# Substitutions in a minibinder against HypA

The target was hydrogenase maturation factor HypA.

Target sequence: MHEASIVTELLRIASDECSKNGYTKIDSIKVIVGRATGVMTDALLFAFNVLKEDTLAKEANLIIEEIPVRGVCKDCGKEFESNENYLIFECPSCGSFSVNIISGKELNITEMEVSQ

Starting binder sequence: NISPNGKPLLLPHTSLRGLVFPVLDYTEEVQKKLAKGEITPKEGLRMVLEFWMEVVKDDEDRRAALRRIYKEEKKKLFGQ

Co-folded model of the target and the binder:
Amino acid sequence: MHEASIVTELLRIASDECSKNGYTKIDSIKVIVGRATGVMTDALLFAFNVLKEDTLAKEANLIIEEIPVRGVCKDCGKEFESNENYLIFECPSCGSFSVNIISGKELNITEMEVSQ
Amino acid sequence: NISPNGKPLLLPHTSLRGLVFPVLDYTEEVQKKLAKGEITPKEGLRMVLEFWMEVVKDDEDRRAALRRIYKEEKKKLFGQ
Repeated sequence: MHEASIVTELLRIASDECSKNGYTKIDSIKVIVGRATGVMTDALLFAFNVLKEDTLAKEANLIIEEIPVRGVCKDCGKEFESNENYLIFECPSCGSFSVNIISGKELNITEMEVSQ
Repeated sequence: NISPNGKPLLLPHTSLRGLVFPVLDYTEEVQKKLAKGEITPKEGLRMVLEFWMEVVKDDEDRRAALRRIYKEEKKKLFGQ
């Protein structure tokens, strides 16, 4: 499963970083997820809560920040933003499909909280 | 609770995008075809949906979520 693979790698990285810094418990993990990645945030959270049970993150919260899609229309020049889940993108001002997506492709771990 | 006194660790260069690169690449190619008029919006929407359905073919919950997204986009784009 796509989201489960993301969580598996997320937990591996977070656990390594936690241990590397001399800590034994992960209290939270923050991720940014761009809406253009197709990652389903409810599926990501579900997979996290299942897979964390045998890790240093057993009691951790996953904090998801969703990044909206931002684009620039090549036909009319206007910037636009979409907070909806889209499979294809259309300029809301002129209806063109000739758009450049400048934001919304993020998938990153940005920070975590750790303790002893 | 030790959590309020927990230590933040910043991870400014930790990307997981490699795990979604095939999806990002394919959807960008479909978008380019839409821009050139090589396919219709209905064709483009179906192409992206079918790609995702193959990617998650063994995950019924994910497939159900994709069906819901497809229905919402179809309604918004075509009034159906």

All binding outcomes here were derived from predicted structures, so both structures and outcomes were computed, not measured.

## 1. P12->Q

The binder substitution P12->Q left predicted binding essentially unchanged, and the starting design remained the baseline. In its loop, P12 only grazed target T110, while glutamine formed no lasting contact, so little was at stake.

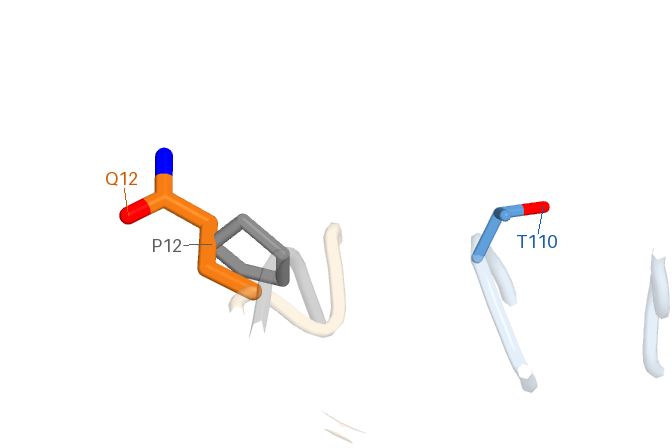
P12->Q near target T110, with the old side chain in gray, the new one in orange and the target in blue. Throughout, dashed lines are the polar contacts of just the one model drawn; only those that persist from model to model count as bonds in the text.

## 2. L10->A

By the model, the L10->A mutant was about as likely to bind as the baseline. Leucine on the binder's strand rested against target E111, whereas alanine only brushed T110 and E111. Binder R62 also lost its packing against target E3. The leucine side chain appeared dispensable.

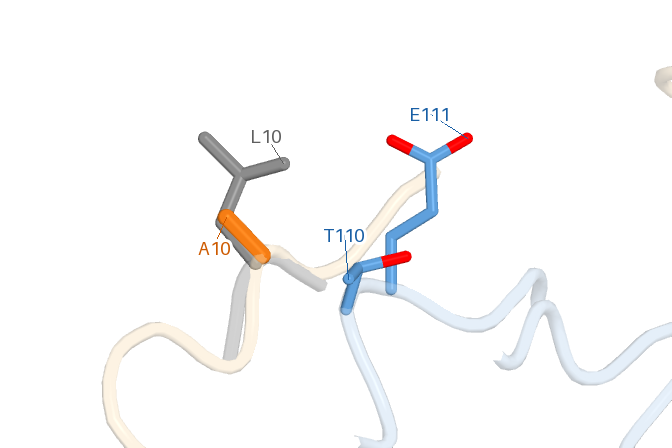
L10->A beside target T110 and E111.

## 3. Q31->I

Q31->I, in the binder's first helix, was predicted to weaken binding. Glutamine had lain against target F89 and hydrogen-bonded to the backbone of F89 and F97. An isoleucine side chain cannot form such bonds, a plausible reason for the decline, although its own placement was uncertain.

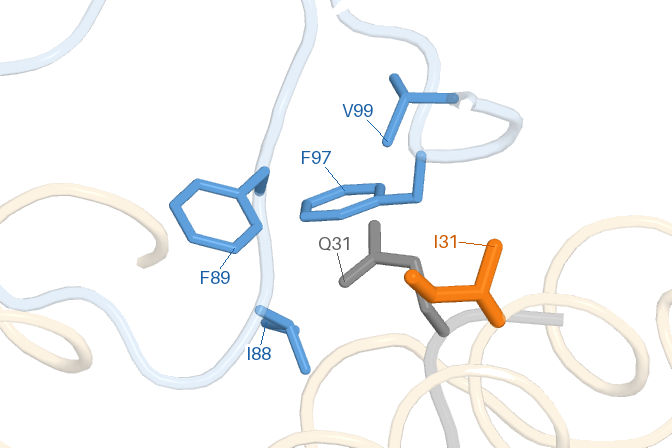
Q31->I with target I88, F89, F97 and V99.

## 4. E73->V

With E73->V in its third helix, the binder was less likely to bind, by the model. Glutamate had contacted target Y86 and L87 and hydrogen-bonded to the backbone of L87 and I88. Valine kept only nonpolar contact with L87, while binder L45 and I69 lost touch with target I88 and N85, respectively. The site seemed to need a longer, polar side chain.

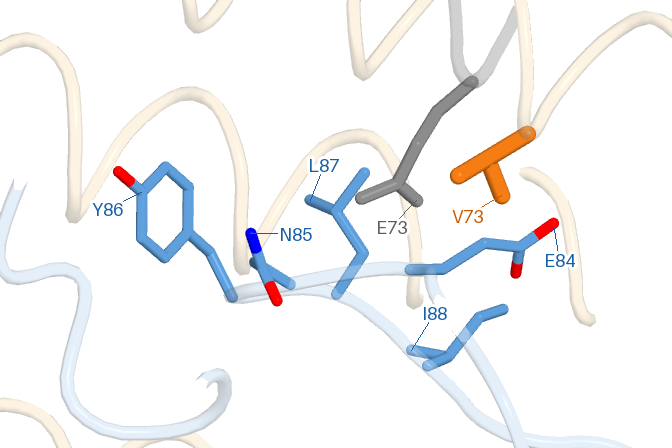
E73->V beside target residues E84 through I88.

## 5. L34->I

Predicted binding held steady after L34->I in the first helix. Either isomer lay against target I88 and F97, suggesting that this hydrophobic patch tolerated a change in branching. Binder I69 lost contact with target L87 at no evident cost.

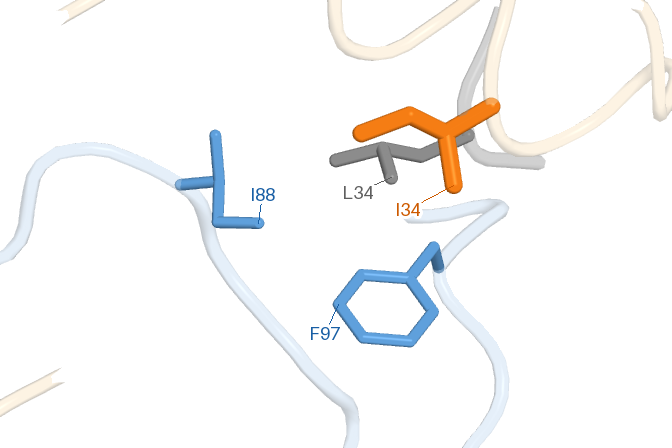
L34->I with target I88 and F97.

## 6. A35->K

The A35->K mutant was predicted to bind more weakly. Alanine in the first helix sat against target S98, but lysine could not be placed reliably. Its length or charge may have suited the site poorly, though the contacts did not establish a cause.

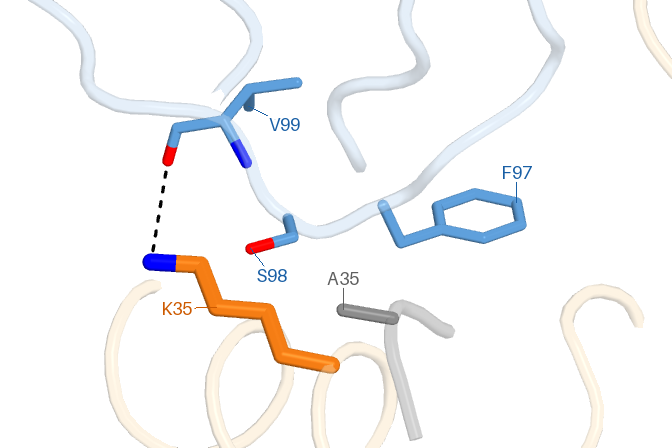
A35->K near target F97, S98 and V99.

## 7. A35->N

At the same position, A35->N made no appreciable difference to predicted binding. Asparagine preserved the contact with target S98 and added a hydrogen bond to the V99 backbone, and binder E73 reached target N85. However, binder Q31 lost its hold on target F89, as did binder L34 on target F97. These gains and losses may have cancelled.

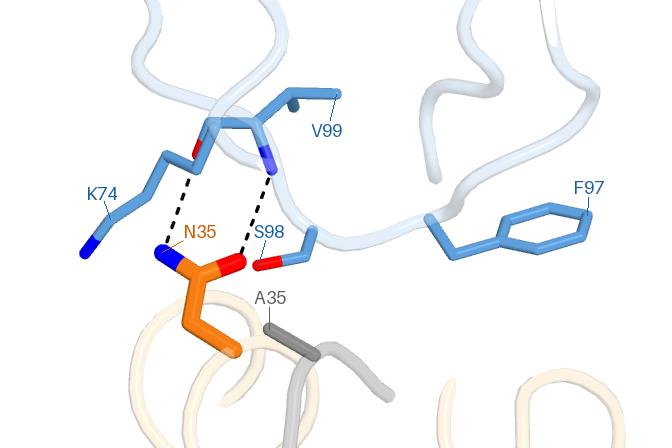
A35->N with target K74, F97, S98 and V99.

## 8. L19->H

L19->H left the binder neither more nor less likely to bind, by the model. Leucine in the first helix had leaned on target I6 and E9. Histidine touched S5 and I6 and hydrogen-bonded to S5 and E9, while binder E73 lost its bond to the target I88 backbone. Polar contacts apparently replaced hydrophobic ones without net benefit.

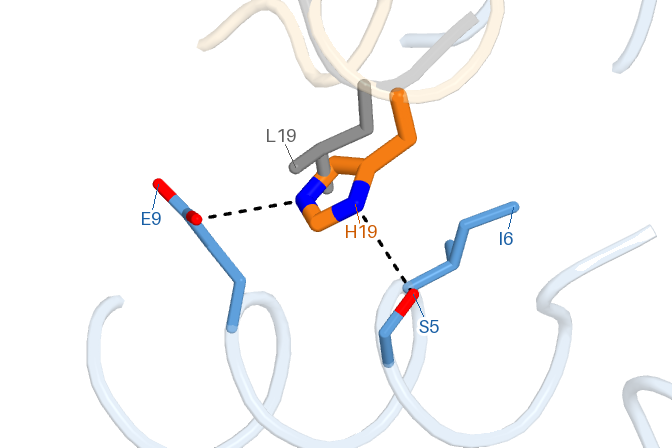
L19->H beside target S5, I6 and E9.

## 9. E73->Q

The E73->Q mutant was predicted to bind far more tightly and became the baseline. Glutamine kept the hydrogen bonds to the backbone of target L87 and I88 and the contact with Y86, while its other packing shifted from L87 to I88.

That small rearrangement did not by itself explain so large a gain. One inference was that a neutral amide, which can donate as well as accept hydrogen bonds, matched the target backbone without placing a charge among hydrophobic residues. Valine had also removed the charge, but could not keep the bonds.

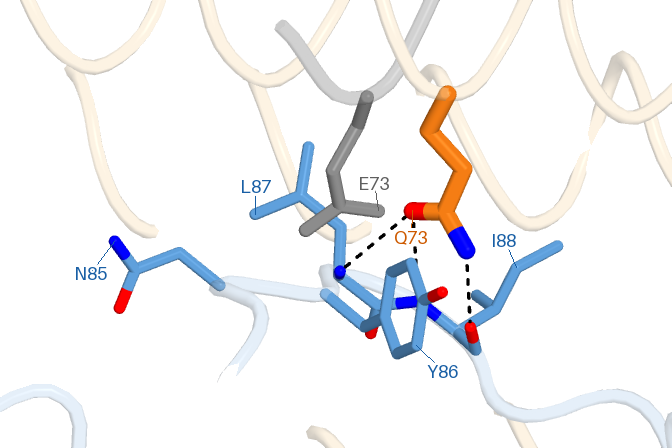
E73->Q with target N85, Y86, L87 and I88.

## 10. R62->Y

Added to the Q73 baseline, R62->Y made binding less likely, by the model. Arginine in the third helix had formed a salt bridge with target E3. Tyrosine still touched E3 and M40 and hydrogen-bonded to the G38 backbone, but this apparently did not make up for the lost charge pair. Binder L24 also lost contact with target K105, which may have contributed.

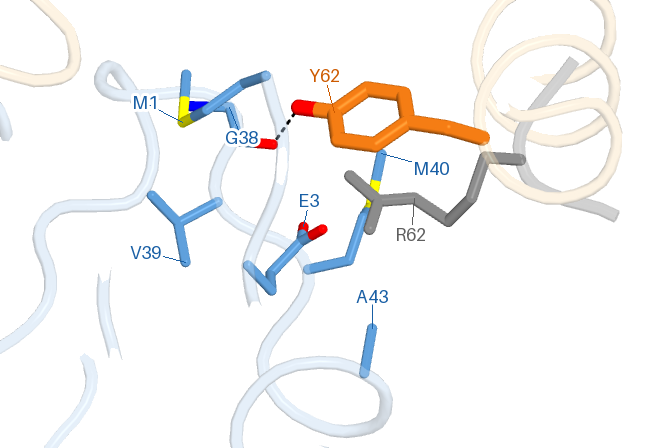
R62->Y among target residues including E3, G38 and M40.

## 11. L16->E

Predicted binding became far weaker with L16->E. From a binder loop, leucine had nestled among target E9, L10, L107 and I109, with a main-chain hydrogen bond to L107. Glutamate held no stable contact, probably because its charge was unfavorable in a largely hydrophobic site bordered by acidic E9.

The disruption spread: binder L11 lost its backbone bond to target T110, and binder T14 lost its interactions with target I13 and N108. New contacts elsewhere, including a salt bridge from binder E28 to target K105, did not compensate.

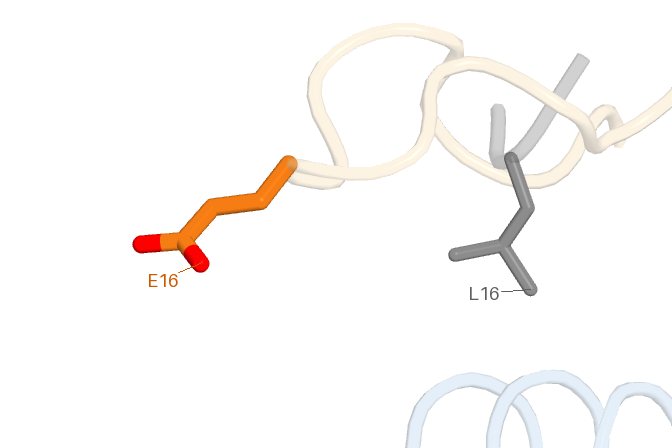
L16->E, with the old binder overlaid on the new pose and no target residue near enough to draw.

## 12. K42->E

The charge reversal K42->E was neutral for predicted binding. Neither residue at this position in the second helix engaged the target consistently, which probably explained the tolerance.

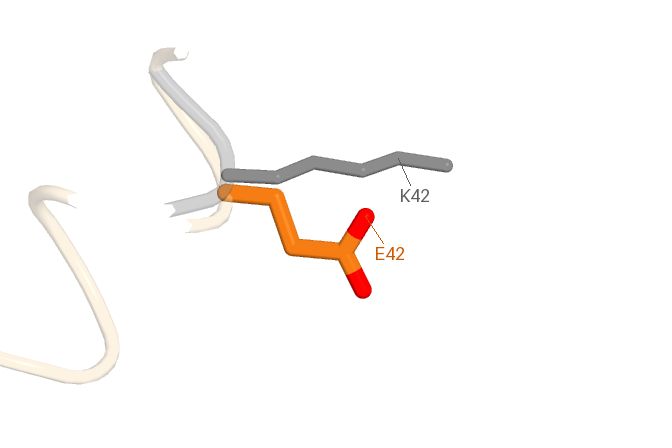
K42->E, with no target residue close enough to show.

## 13. V20->W

The model ranked the V20->W mutant as less likely to bind. Valine in the first helix had touched target T37 and L107. Tryptophan retained these, reached H2, I6 and V39, and hydrogen-bonded to the T37 backbone. Binder V55 also gained a backbone hydrogen bond to target H2, but binder L24 parted from target K105. The large ring may have disturbed the neighboring fit despite its wider reach.

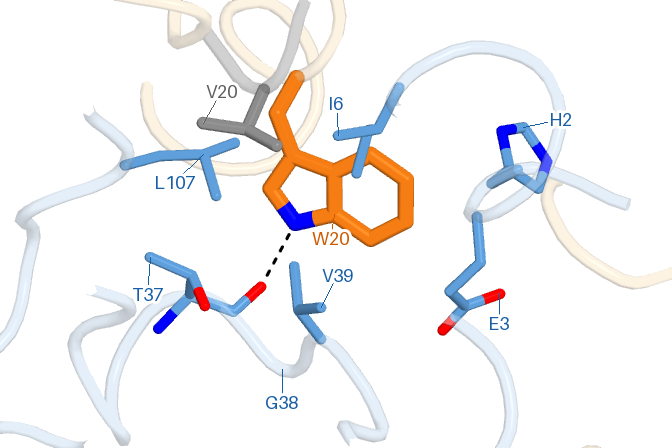
V20->W among target residues including H2, I6, T37, V39 and L107.

## 14. I69->N

Weaker binding was predicted for I69->N in the third helix. Isoleucine had spanned target N85 and L87, whereas asparagine met only N85, and binder E72 came close to the similarly charged target E84. Because the L87 contact had vanished harmlessly in the L34->I mutant, the added polarity or the repulsion may have mattered more than that loss alone.

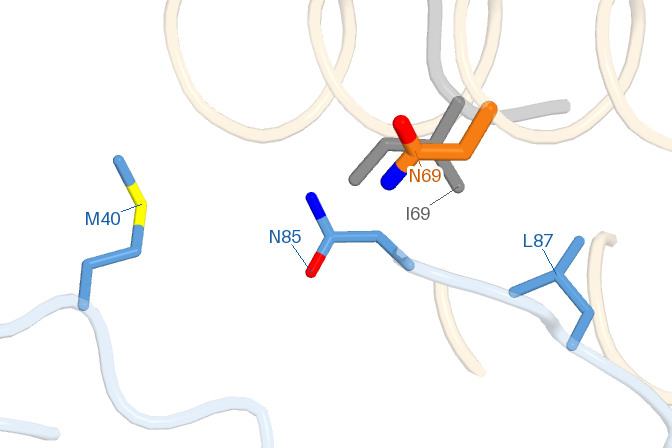
I69->N with target M40, N85 and L87.

## 15. D59->Q

The D59->Q mutant was predicted to bind about as tightly as the baseline. Aspartate in this binder loop had only skimmed target M1, while glutamine lay against H2 and hydrogen-bonded to it. A bond so near the target's chain end may have offered little advantage over bonding with water.

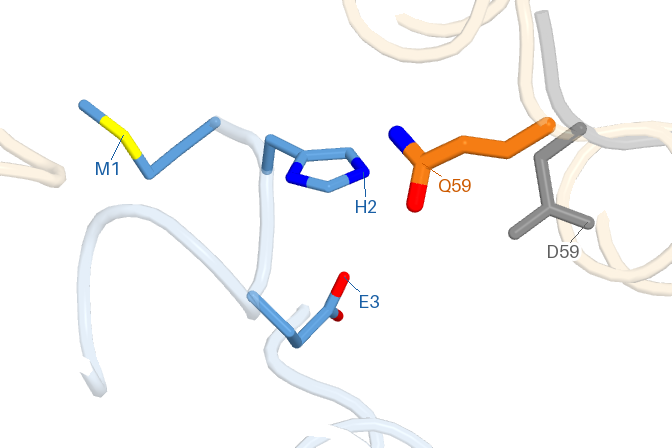
D59->Q near target M1, H2 and E3.

## 16. W52->R

W52->R made the binder more likely to bind, by the model, and joined E73->Q in the baseline. Tryptophan in the second helix had simply rested on target G38. Arginine kept that contact, hydrogen-bonded to the G38 backbone and reached L87, plausibly because it combines a long, flexible chain with a hydrogen-donating tip. Binder V48 and K76 also gained contacts with target I88 and Y86, respectively, although binder R17 drew near the like charge of target K105.

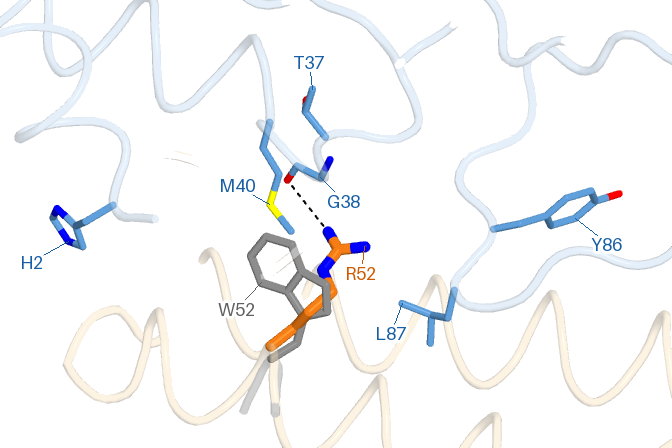
W52->R among target residues including G38, M40 and L87.

## 17. L24->E

The L24->E mutant was predicted to bind far more weakly and was not retained. Leucine in the first helix had lain against target K105, but glutamate scarcely touched that lysine despite their opposite charges. Binder E28 formed a salt bridge with it instead.

Although some packing was gained elsewhere, binder R17 lost its backbone bond to target L107, and binder V20 lost contact with target T37. The result suggested that position 24 served as a hydrophobic surface for the lysine's hydrocarbon chain and helped to seat the helix.

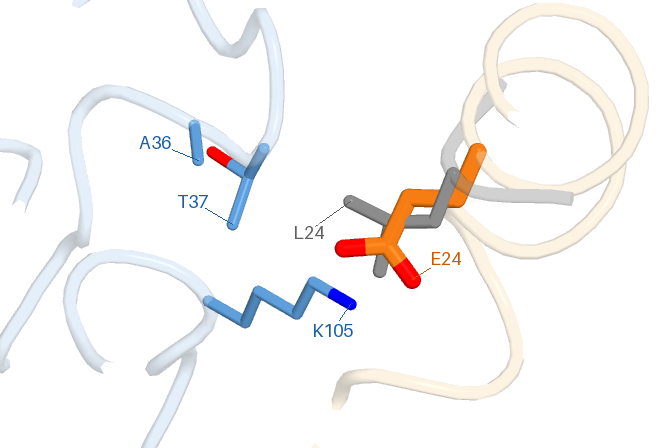
L24->E with target A36, T37 and K105.

## Final design and predicted preferences

The best design carried E73->Q/W52->R. It was predicted to bind far more tightly than the starting binder, and its interface was modelled with confidence.

Final binder sequence: NISPNGKPLLLPHTSLRGLVFPVLDYTEEVQKKLAKGEITPKEGLRMVLEFRMEVVKDDEDRRAALRRIYKEQKKKLFGQ

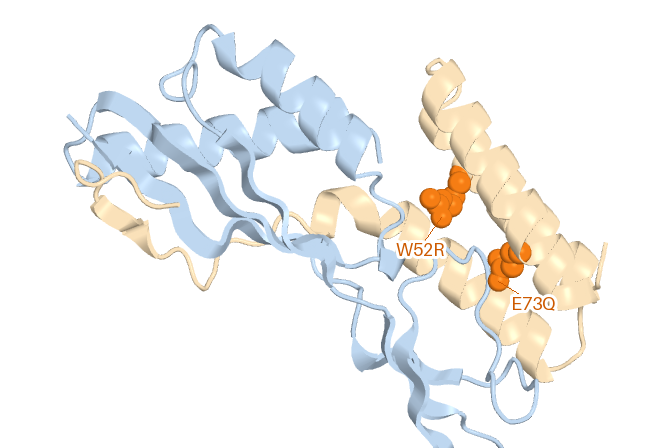
The final complex, with the target in pale blue, the binder in pale orange and the substituted side chains as orange spheres.

The predictions favored a binder that paired its backbone with the target's L107–V114 strand through K7, L9, L11, T14, L16 and R17. Hydrophobic side chains were preferred at binder L16, beside target L10, L107 and I109, at binder L24, against target K105, and at binder I69, against target L87. Binder L34, L45, V48 and L77 added nonpolar cover around target L87 and I88, although only L34 of these was varied.

Facing the target's loops, the model favored side chains able to hydrogen-bond to backbone: glutamine at binder positions 31 and 73, and arginine at 52. It also preferred arginine at 62, whose salt-bridge partner on the target was E3 initially and D42 in the final design.

The predictions argued most strongly against glutamate at binder positions 16 and 24, and also against tryptophan at 20, isoleucine at 31, lysine at 35, tyrosine at 62, asparagine at 69 and valine at 73. Added contacts alone were not enough: the predicted gains came from long polar side chains that bonded to the target backbone while the surrounding hydrophobic packing was largely preserved.